# Fitting a minibinder to a Methylovulum PEP-CTERM protein

How does a small protein grip a surface where oily side chains lie among polar and acidic ones? Covering a nonpolar group frees water, but covering a polar group has a cost unless it finds a new partner. That is the problem posed by this site on a PEP-CTERM sorting domain-containing protein from Methylovulum. Every structure and outcome here is computed, and nothing has been measured at the bench.

The target sequence: MFKPFKTVYTASVFTALMLLTPSSQAADFNYTFGGTVDSGLLLNETFSGSFSYSDLLLTHSGDESINLSTLSFNFLSTPFGLGDADITATADFLDGAFLGVNFSVGGFDPAFALVSGYGIGLLEAAYFSYDTRSGDSGLGSISYQQSNSVDEPVSIALFGIGLAGLGLSRRRAKNGWDQ

The starting binder, 75 residues long: MKLLVELPRPVSVFRKGKFYRVERAVLVEDDGKYRIFEKDEDNNIVTDLGEIPEETFKALKKYGYVIEDFEEEEE

Predicted complex (target, then binder):
């Protein structure tokens, strides 16, 4: 194949153009999250993961719980996904504001869960919990971050820019952009 | 045991390796710890549903869901 680079680049350019135009899941939102266990025998163990959901499932009004489209979770050097869930894994919302994830794995020792802040109505109330078969238990706080995706619609990027502008004027005049 | 607040929404809890949702939940302080309890239909506090993190309680205080005398913030 003495011309593979030109052929490969031509196909790659065509593929890249296709990727620039696809109407993928335009309303899909992606998050990463993580934290550290702060009690019990697994103190200082970390957990992390990512998930996605479709904004098409949201009305942005009132109490909502929607199924996750994808989930990846890592704890104790072990990966988990939606197939490991004891319950339907969901994201909870109030008036379109994200309140955290519900996800539970019982087929592992420790058994564990992500618990949303829905019952309280605050994302800051979301947490991680585990129980071992030996009777140990522990808790951890969760930090969620929305992540940008190459599949994200332009409205997500504009939303971020718009929230930056609106957030400064709505939150408080002084402290809008300090993390 | 001290009742702090009746929670306005059904809560999800993880207790003894199980995840489930509770319709009538209350937040309780007991011996410096913060716990979710279930109430029955007669408003008796009947089932201990487990401890919540201190950070979860701090969020409740920060946003005014729990009003205390400011001396009772510990554990």
């Amino acid at each position: 194949m003495f011309k593979p680079f030109k052929t490969v680049y031509t196909a790659s350019v065509f593929t890249a153009l296709m990727l620039l135009t696809p109407s993928s899941q335009a309303a899909d939102f992606n998050y990463t999250f993580g934290g550290t266990v702060d009690s019990g025998l697994l103190l200082n163990e970390t957990f992390s993961g990512s998930f996605s959901y479709s904004d098409l499932l949201l009305t942005h009004s009132g109490d909502e719980s929607i199924n996750l489209s994808t989930l990846s979770f890592n704890f104790l050097s072990t990966p988990f996904g939606l197939g490991d869930a004891d319950i339907t894994a969901t994201a909870d919302f109030l008036d379109g504001a994200f309140l955290g994830v519900n996800f539970s794995v019982g087929g592992f020792d420790p058994a564990f869960a992500l618990v949303s802040g829905y019952g309280i109505g605050l994302l800051e109330a979301a947490y991680f919990s585990y129980d071992t078969r030996s009777g140990d238990s522990g808790l951890g706080s969760i930090s969620y971050q929305q992540s940008n995706s190459v599949d994200e619609p332009v409205s997500i990027a504009l939303f971020g820019i718009g929230l930056a502008g609106l957030g400064l004027s709505r939150r408080r005049a002084k402290n809008g952009w300090d993390q | 045991m001290k009742l702090l607040v009746e929670l306005p929404r059904p809560v999800s809890v993880f207790r003894k390796g199980k995840f489930y949702r509770v319709e009538r939940a209350v937040l309780v302080e007991d011996d410096g710890k913060y716990r979710i309890f279930e109430k029955d239909e007669d408003n008796n506090i009947v089932t201990d549903l487990g401890e919540i993190p201190e950070e979860t309680f701090k969020a409740l205080k920060k946003y005014g869901y729990v009003i205390e005398d400011f001396e009772e913030e510990e554990e």

Each design is compared with the reference, the best so far, which at first is the starting binder. Residues belong to the binder unless marked as the target's.

## The target's strand face and its rim

What does F14K + E51L do? It is predicted to destabilize the complex. In the reference, strand residue Phe14 lies against the target's Ala111, Phe112, Ala113, Ser129, Tyr130 and Asp131, while loop residue Glu51 touches target Leu139. The new design has no reliable pose to inspect. Lysine may be a poor substitute for a ring on this partly nonpolar patch, but the swaps cannot be judged separately.

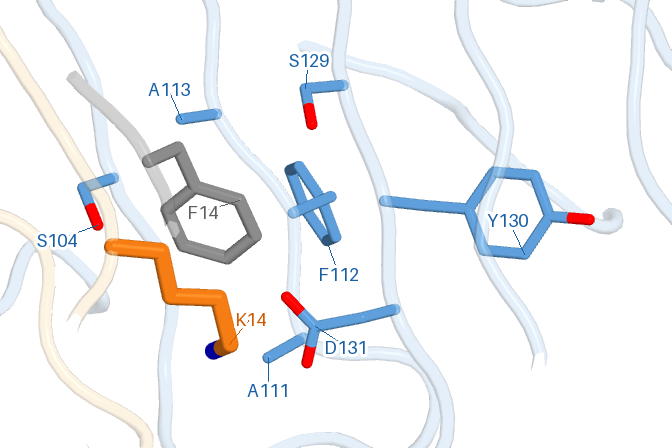
F14K near target Ala111, Phe112, Ala113 and Ser129, with the old side chain gray, the new one orange and target residues blue. The close-ups each come from a single predicted structure, whose polar contacts are dashed; a bond that most other predictions lack is treated as absent in the text.

How does F14S + P53W + E55K fare? The modelled interaction gets weaker. Ser14 only grazes the surface that phenylalanine covered. In the loop, Trp53 keeps proline's contacts with target Tyr127 and Leu139 and adds Gly140 and Ser141, while Lys55, in the helix, forms a salt bridge to target Asp38 and a hydrogen bond to Ser141. These gains seemingly cannot offset the shrunken side chain at 14 and the packing lost at Glu51, Ile52 and Ala59.

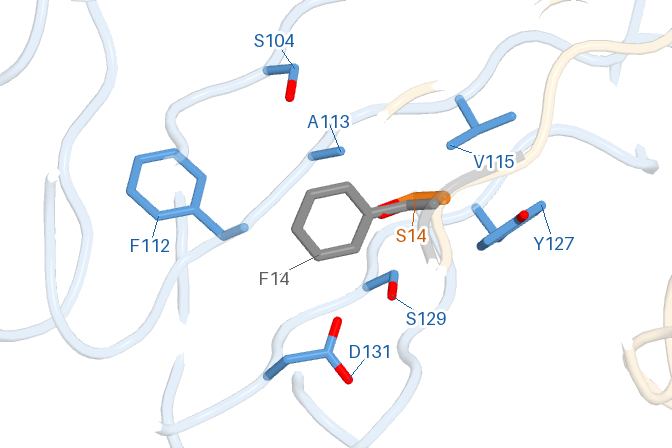
F14S beside target Ala113, Val115, Tyr127 and Ser129.

And E51K alone? Predicted binding is essentially unchanged. Glutamate rested on target Leu139, and lysine hardly reaches it. Since the charge reverses without consequence, this position probably contributes little.

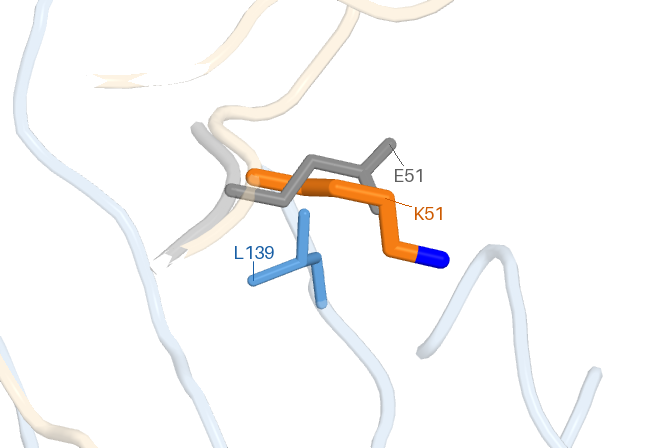
E51K next to target Leu139.

What about F14Y + F19K + P53K? This design is predicted to bind far worse, and no dependable pose emerges. In the reference, Phe19 sits on the strand next to Phe14 and covers the target's Ile87, Asn102, Ser104 and Ala113, while Pro53 lies on target Tyr127 and Leu139. Burying two lysine charges and a new hydroxyl could be costly, though no single swap can be blamed.

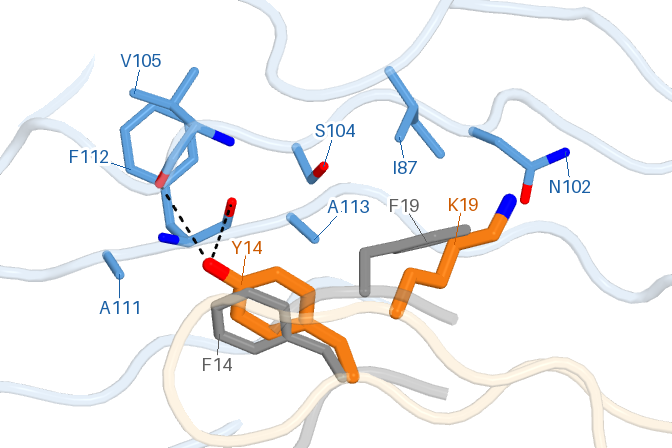
F14Y + F19K with target Ile87, Asn102, Ser104, Phe112 and Ala113.

Does E55Q matter? The modelled interaction stays about level. Glu55 only brushed the target's Glu124 and Ser141, whereas neutral glutamine hydrogen-bonds to the backbone of the first and to the second. Such bonds may simply replace bonds to water, leaving no net gain.

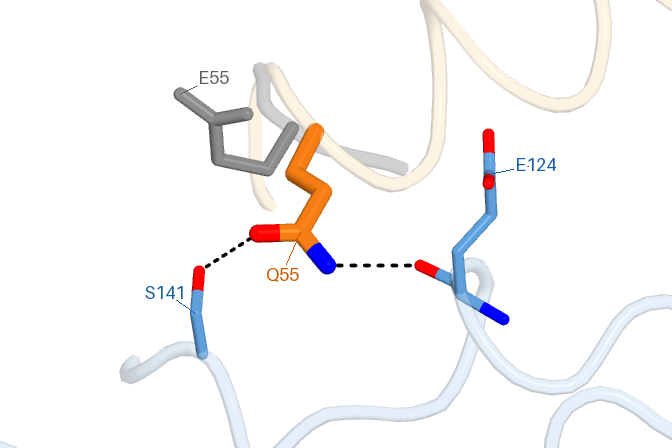
E55Q with target Glu124 and Ser141.

Where does F14M + P53F land? It is predicted to bind about as well as the reference. Met14 still covers the target's Ala111, Phe112, Ala113 and Ser129, but gives up Tyr130 and Asp131. Phe53 keeps proline's partners and extends to target Asp38, Gly140 and Ser141. Elsewhere, Leu7 gains a contact while Glu51, Ile52 and Tyr65 lose theirs. A large nonpolar side chain may be enough at 14, although Phe53 could be masking a loss. The starting binder remains the reference.

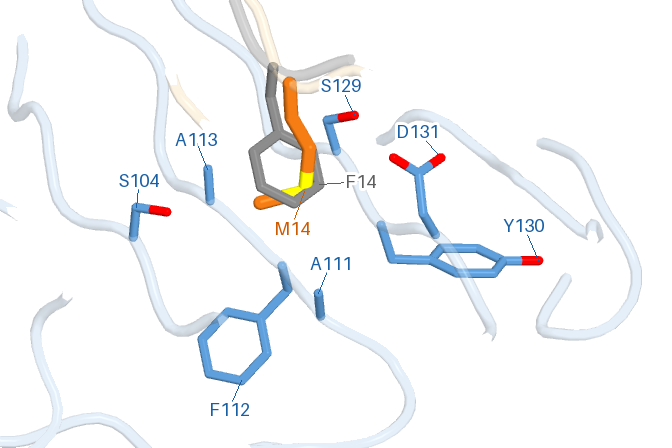
F14M against target Ala111, Phe112, Ala113 and Ser129.

## Around the target's Ile120 loop

What follows from R9Q + I52L? Predicted stability hardly moves. Loop residue Arg9 made a salt bridge to target Asp63 and lay against Leu94, Tyr118 and Gly119; glutamine keeps only Gly119. Position 52 trades its packing on target Tyr127 for a faint touch of Leu139. Neither the salt bridge nor that packing appears essential.

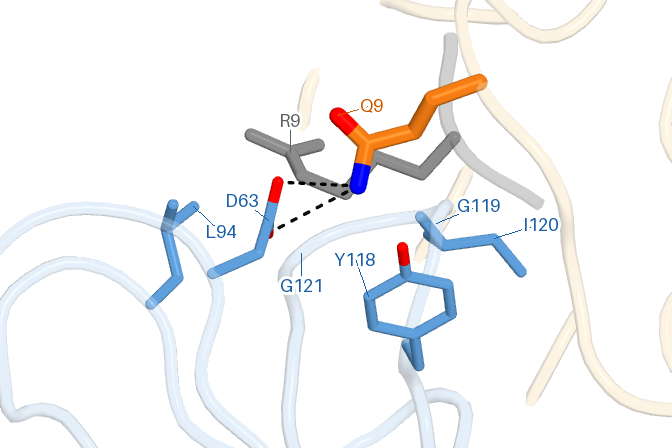
R9Q near target Asp63, Leu94, Tyr118 and Gly119.

How about Y63H + Y65F? Again the model sees no real difference. In the helix, His63 keeps tyrosine's contact with target Leu122 but loses the packing and hydrogen bond to Glu124. Phe65, on a strand, has no hydroxyl to bond to the backbone of target Ile120 and leans on that residue instead. Both tyrosine hydrogen bonds look dispensable.

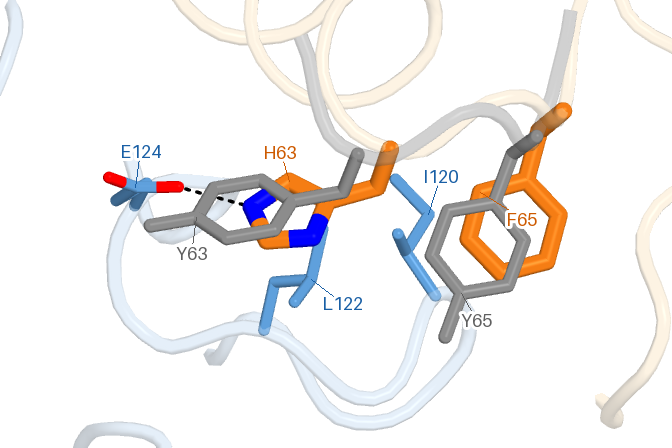
Y63H + Y65F beside target Ile120, Leu122 and Glu124.

What happens with R9F + V11R + E51K? The complex is predicted to be less stable, and its pose is too uncertain to read. Because E51K alone was neutral, suspicion falls on the other swaps. Strand residue Val11 sits against target Gly119 in the reference, where a long, charged arginine may fit badly, but Phe9 could also be responsible.

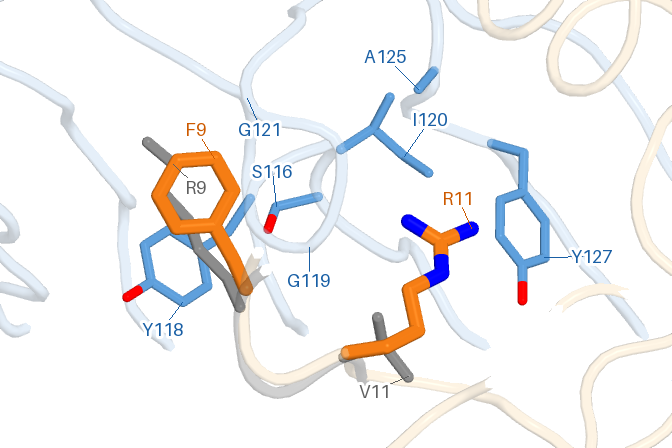
R9F + V11R near target Tyr118, Gly119 and Ile120.

Does Y63N shift the balance? Expected binding stays much the same. Like histidine, asparagine retains target Leu122 and lets go of Glu124. This single swap suggests that position 63 needs no aromatic ring.

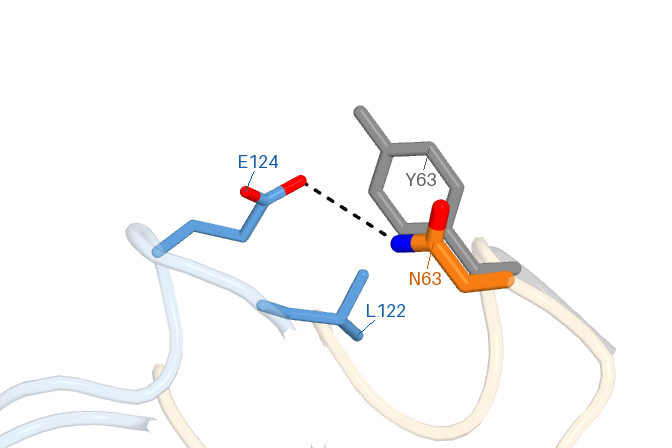
Y63N with target Leu122 and Glu124.

What does A59M bring? It leaves the modelled interaction about where it was. This helix position touches target Glu124 with either side chain, so the extra bulk finds no new partner. Glu51's packing and the hydrogen bonds from Tyr63 and Tyr65 also disappear, at no evident net cost.

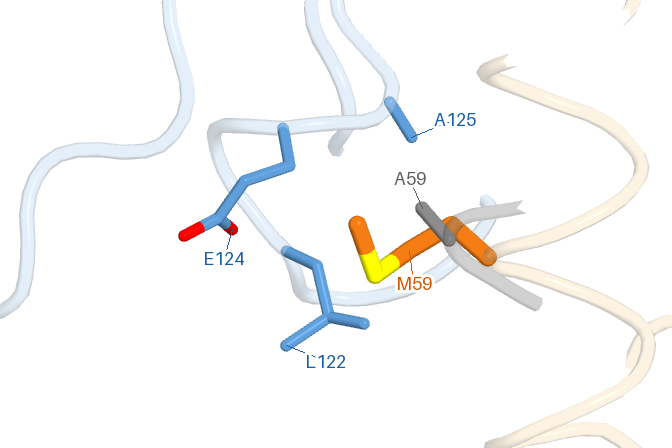
A59M near target Leu122, Glu124 and Ala125.

And Y63K + Y65K + V66I? This combination is predicted to stabilize the complex, and it becomes the reference. Lys63 leaves target Glu124 and lies against Ile120 and Leu122, presumably using its hydrocarbon stem. Lys65 drops tyrosine's hydrogen bond, and neither it nor position 66 holds a steady target contact.

Other contacts rearrange: Val11 moves from target Gly119 to Ile120, Arg9 leaves target Tyr118 and bonds to the Gly119 backbone, and Phe14 gains a backbone hydrogen bond to target Tyr127. Removing two rings may let the binder settle differently, but the credit belongs to the swaps as a group.

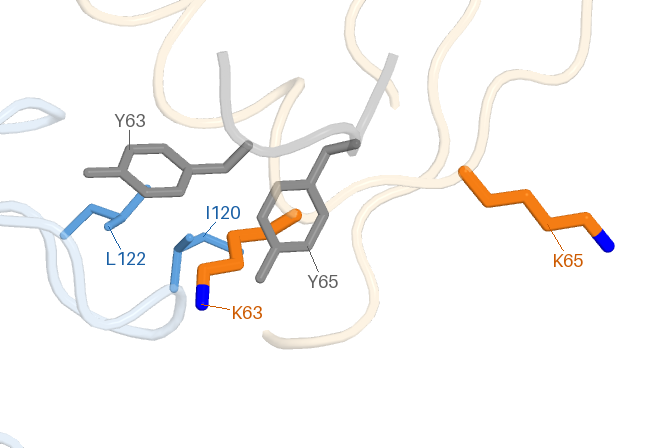
Y63K + Y65K beside target Ile120 and Leu122, with the old binder laid onto the new pose.

On this new background, what does P10S do? It makes no appreciable difference to predicted binding and is not kept. Proline and serine both just skim the target's Tyr118, Gly119 and Ile120. The added loop flexibility seems to matter little.

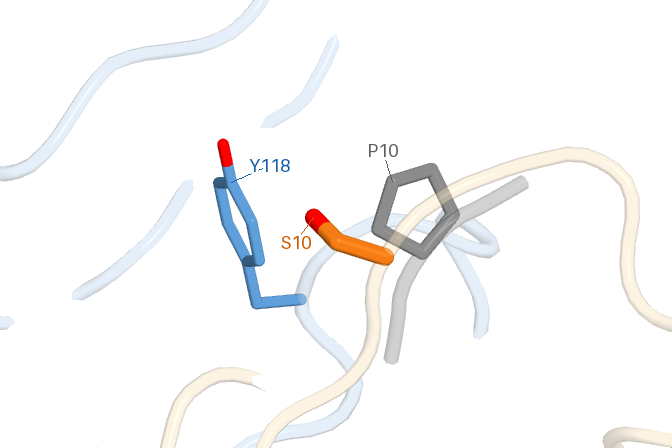
P10S next to target Tyr118.

How does R9Q + R15H turn out? The modelled interaction gets stronger, and both swaps join the reference. Gln9 stays against target Gly119 but loses arginine's hydrogen bond there and the salt bridge to target Asp63. Strand position 15 only grazes target Asp131 before and after, and Lys63 slips off target Leu122. These contacts do not explain the gain. R9Q was neutral alongside I52L earlier, so the accompanying swap or the background may matter.

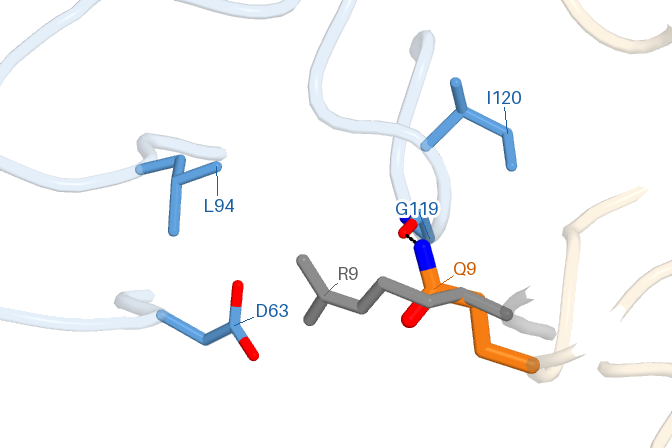
R9Q with target Asp63, Leu94, Gly119 and Ile120.

What comes of L60M? It is predicted to bind better, and the swap is carried forward. In the helix, Leu60 touched the target's Ile120 and Ala125, while methionine touches only Ile120. Around it, Leu7 gains target Ile120, Pro10 gains target Tyr118, and Lys63 recovers target Leu122. An unbranched, flexible side chain plausibly lets its neighbours close around the target's loop.

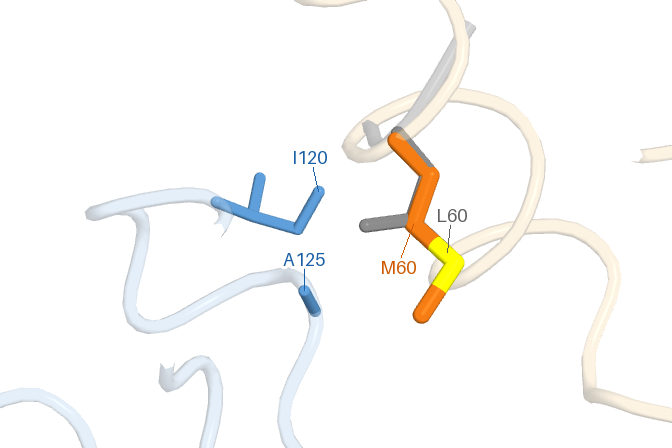
L60M beside target Ile120 and Ala125.

## The whole interface

The best design carries R9Q + R15H + L60M + Y63K + Y65K + V66I. It is predicted to bind far better than the starting binder, and its interface is modelled with confidence.

Its sequence: MKLLVELPQPVSVFHKGKFYRVERAVLVEDDGKYRIFEKDEDNNIVTDLGEIPEETFKAMKKKGKIIEDFEEEEE

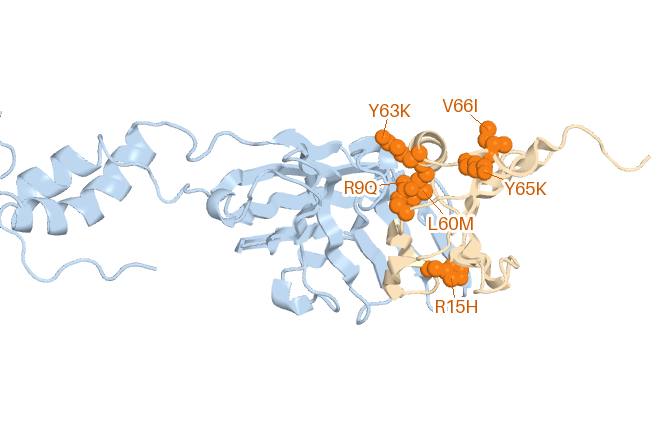
The final complex, with the target pale blue, the binder pale orange and side chains that differ from the start as orange spheres.

So what does this target want? On its strand face, the predictions favor large nonpolar side chains: Phe14 over target residues 111–113 and Ser129, and Phe19 over target Ile87, Asn102 and Ser104. Beside them, Lys16 and Gly17 make backbone hydrogen bonds to target Asp131. Ile52, Pro53 and Thr56 cover target Tyr127, and Thr56 also bonds to the backbone of target Ala125.

Around target Ile120, the predictions favor a flexible hydrocarbon cradle made of Leu7, Val11, Met60 and the stem of Lys63, with Gln9 against target Gly119. Methionine at 60 is the only gain traced to a single swap.

They disfavor designs with serine or lysine at 14, lysine at 19 and 53, or phenylalanine at 9 with arginine at 11, although each was tried only in combination. Extra polar contacts at the rim bring no predicted gain here, so a close nonpolar fit looks like the better investment.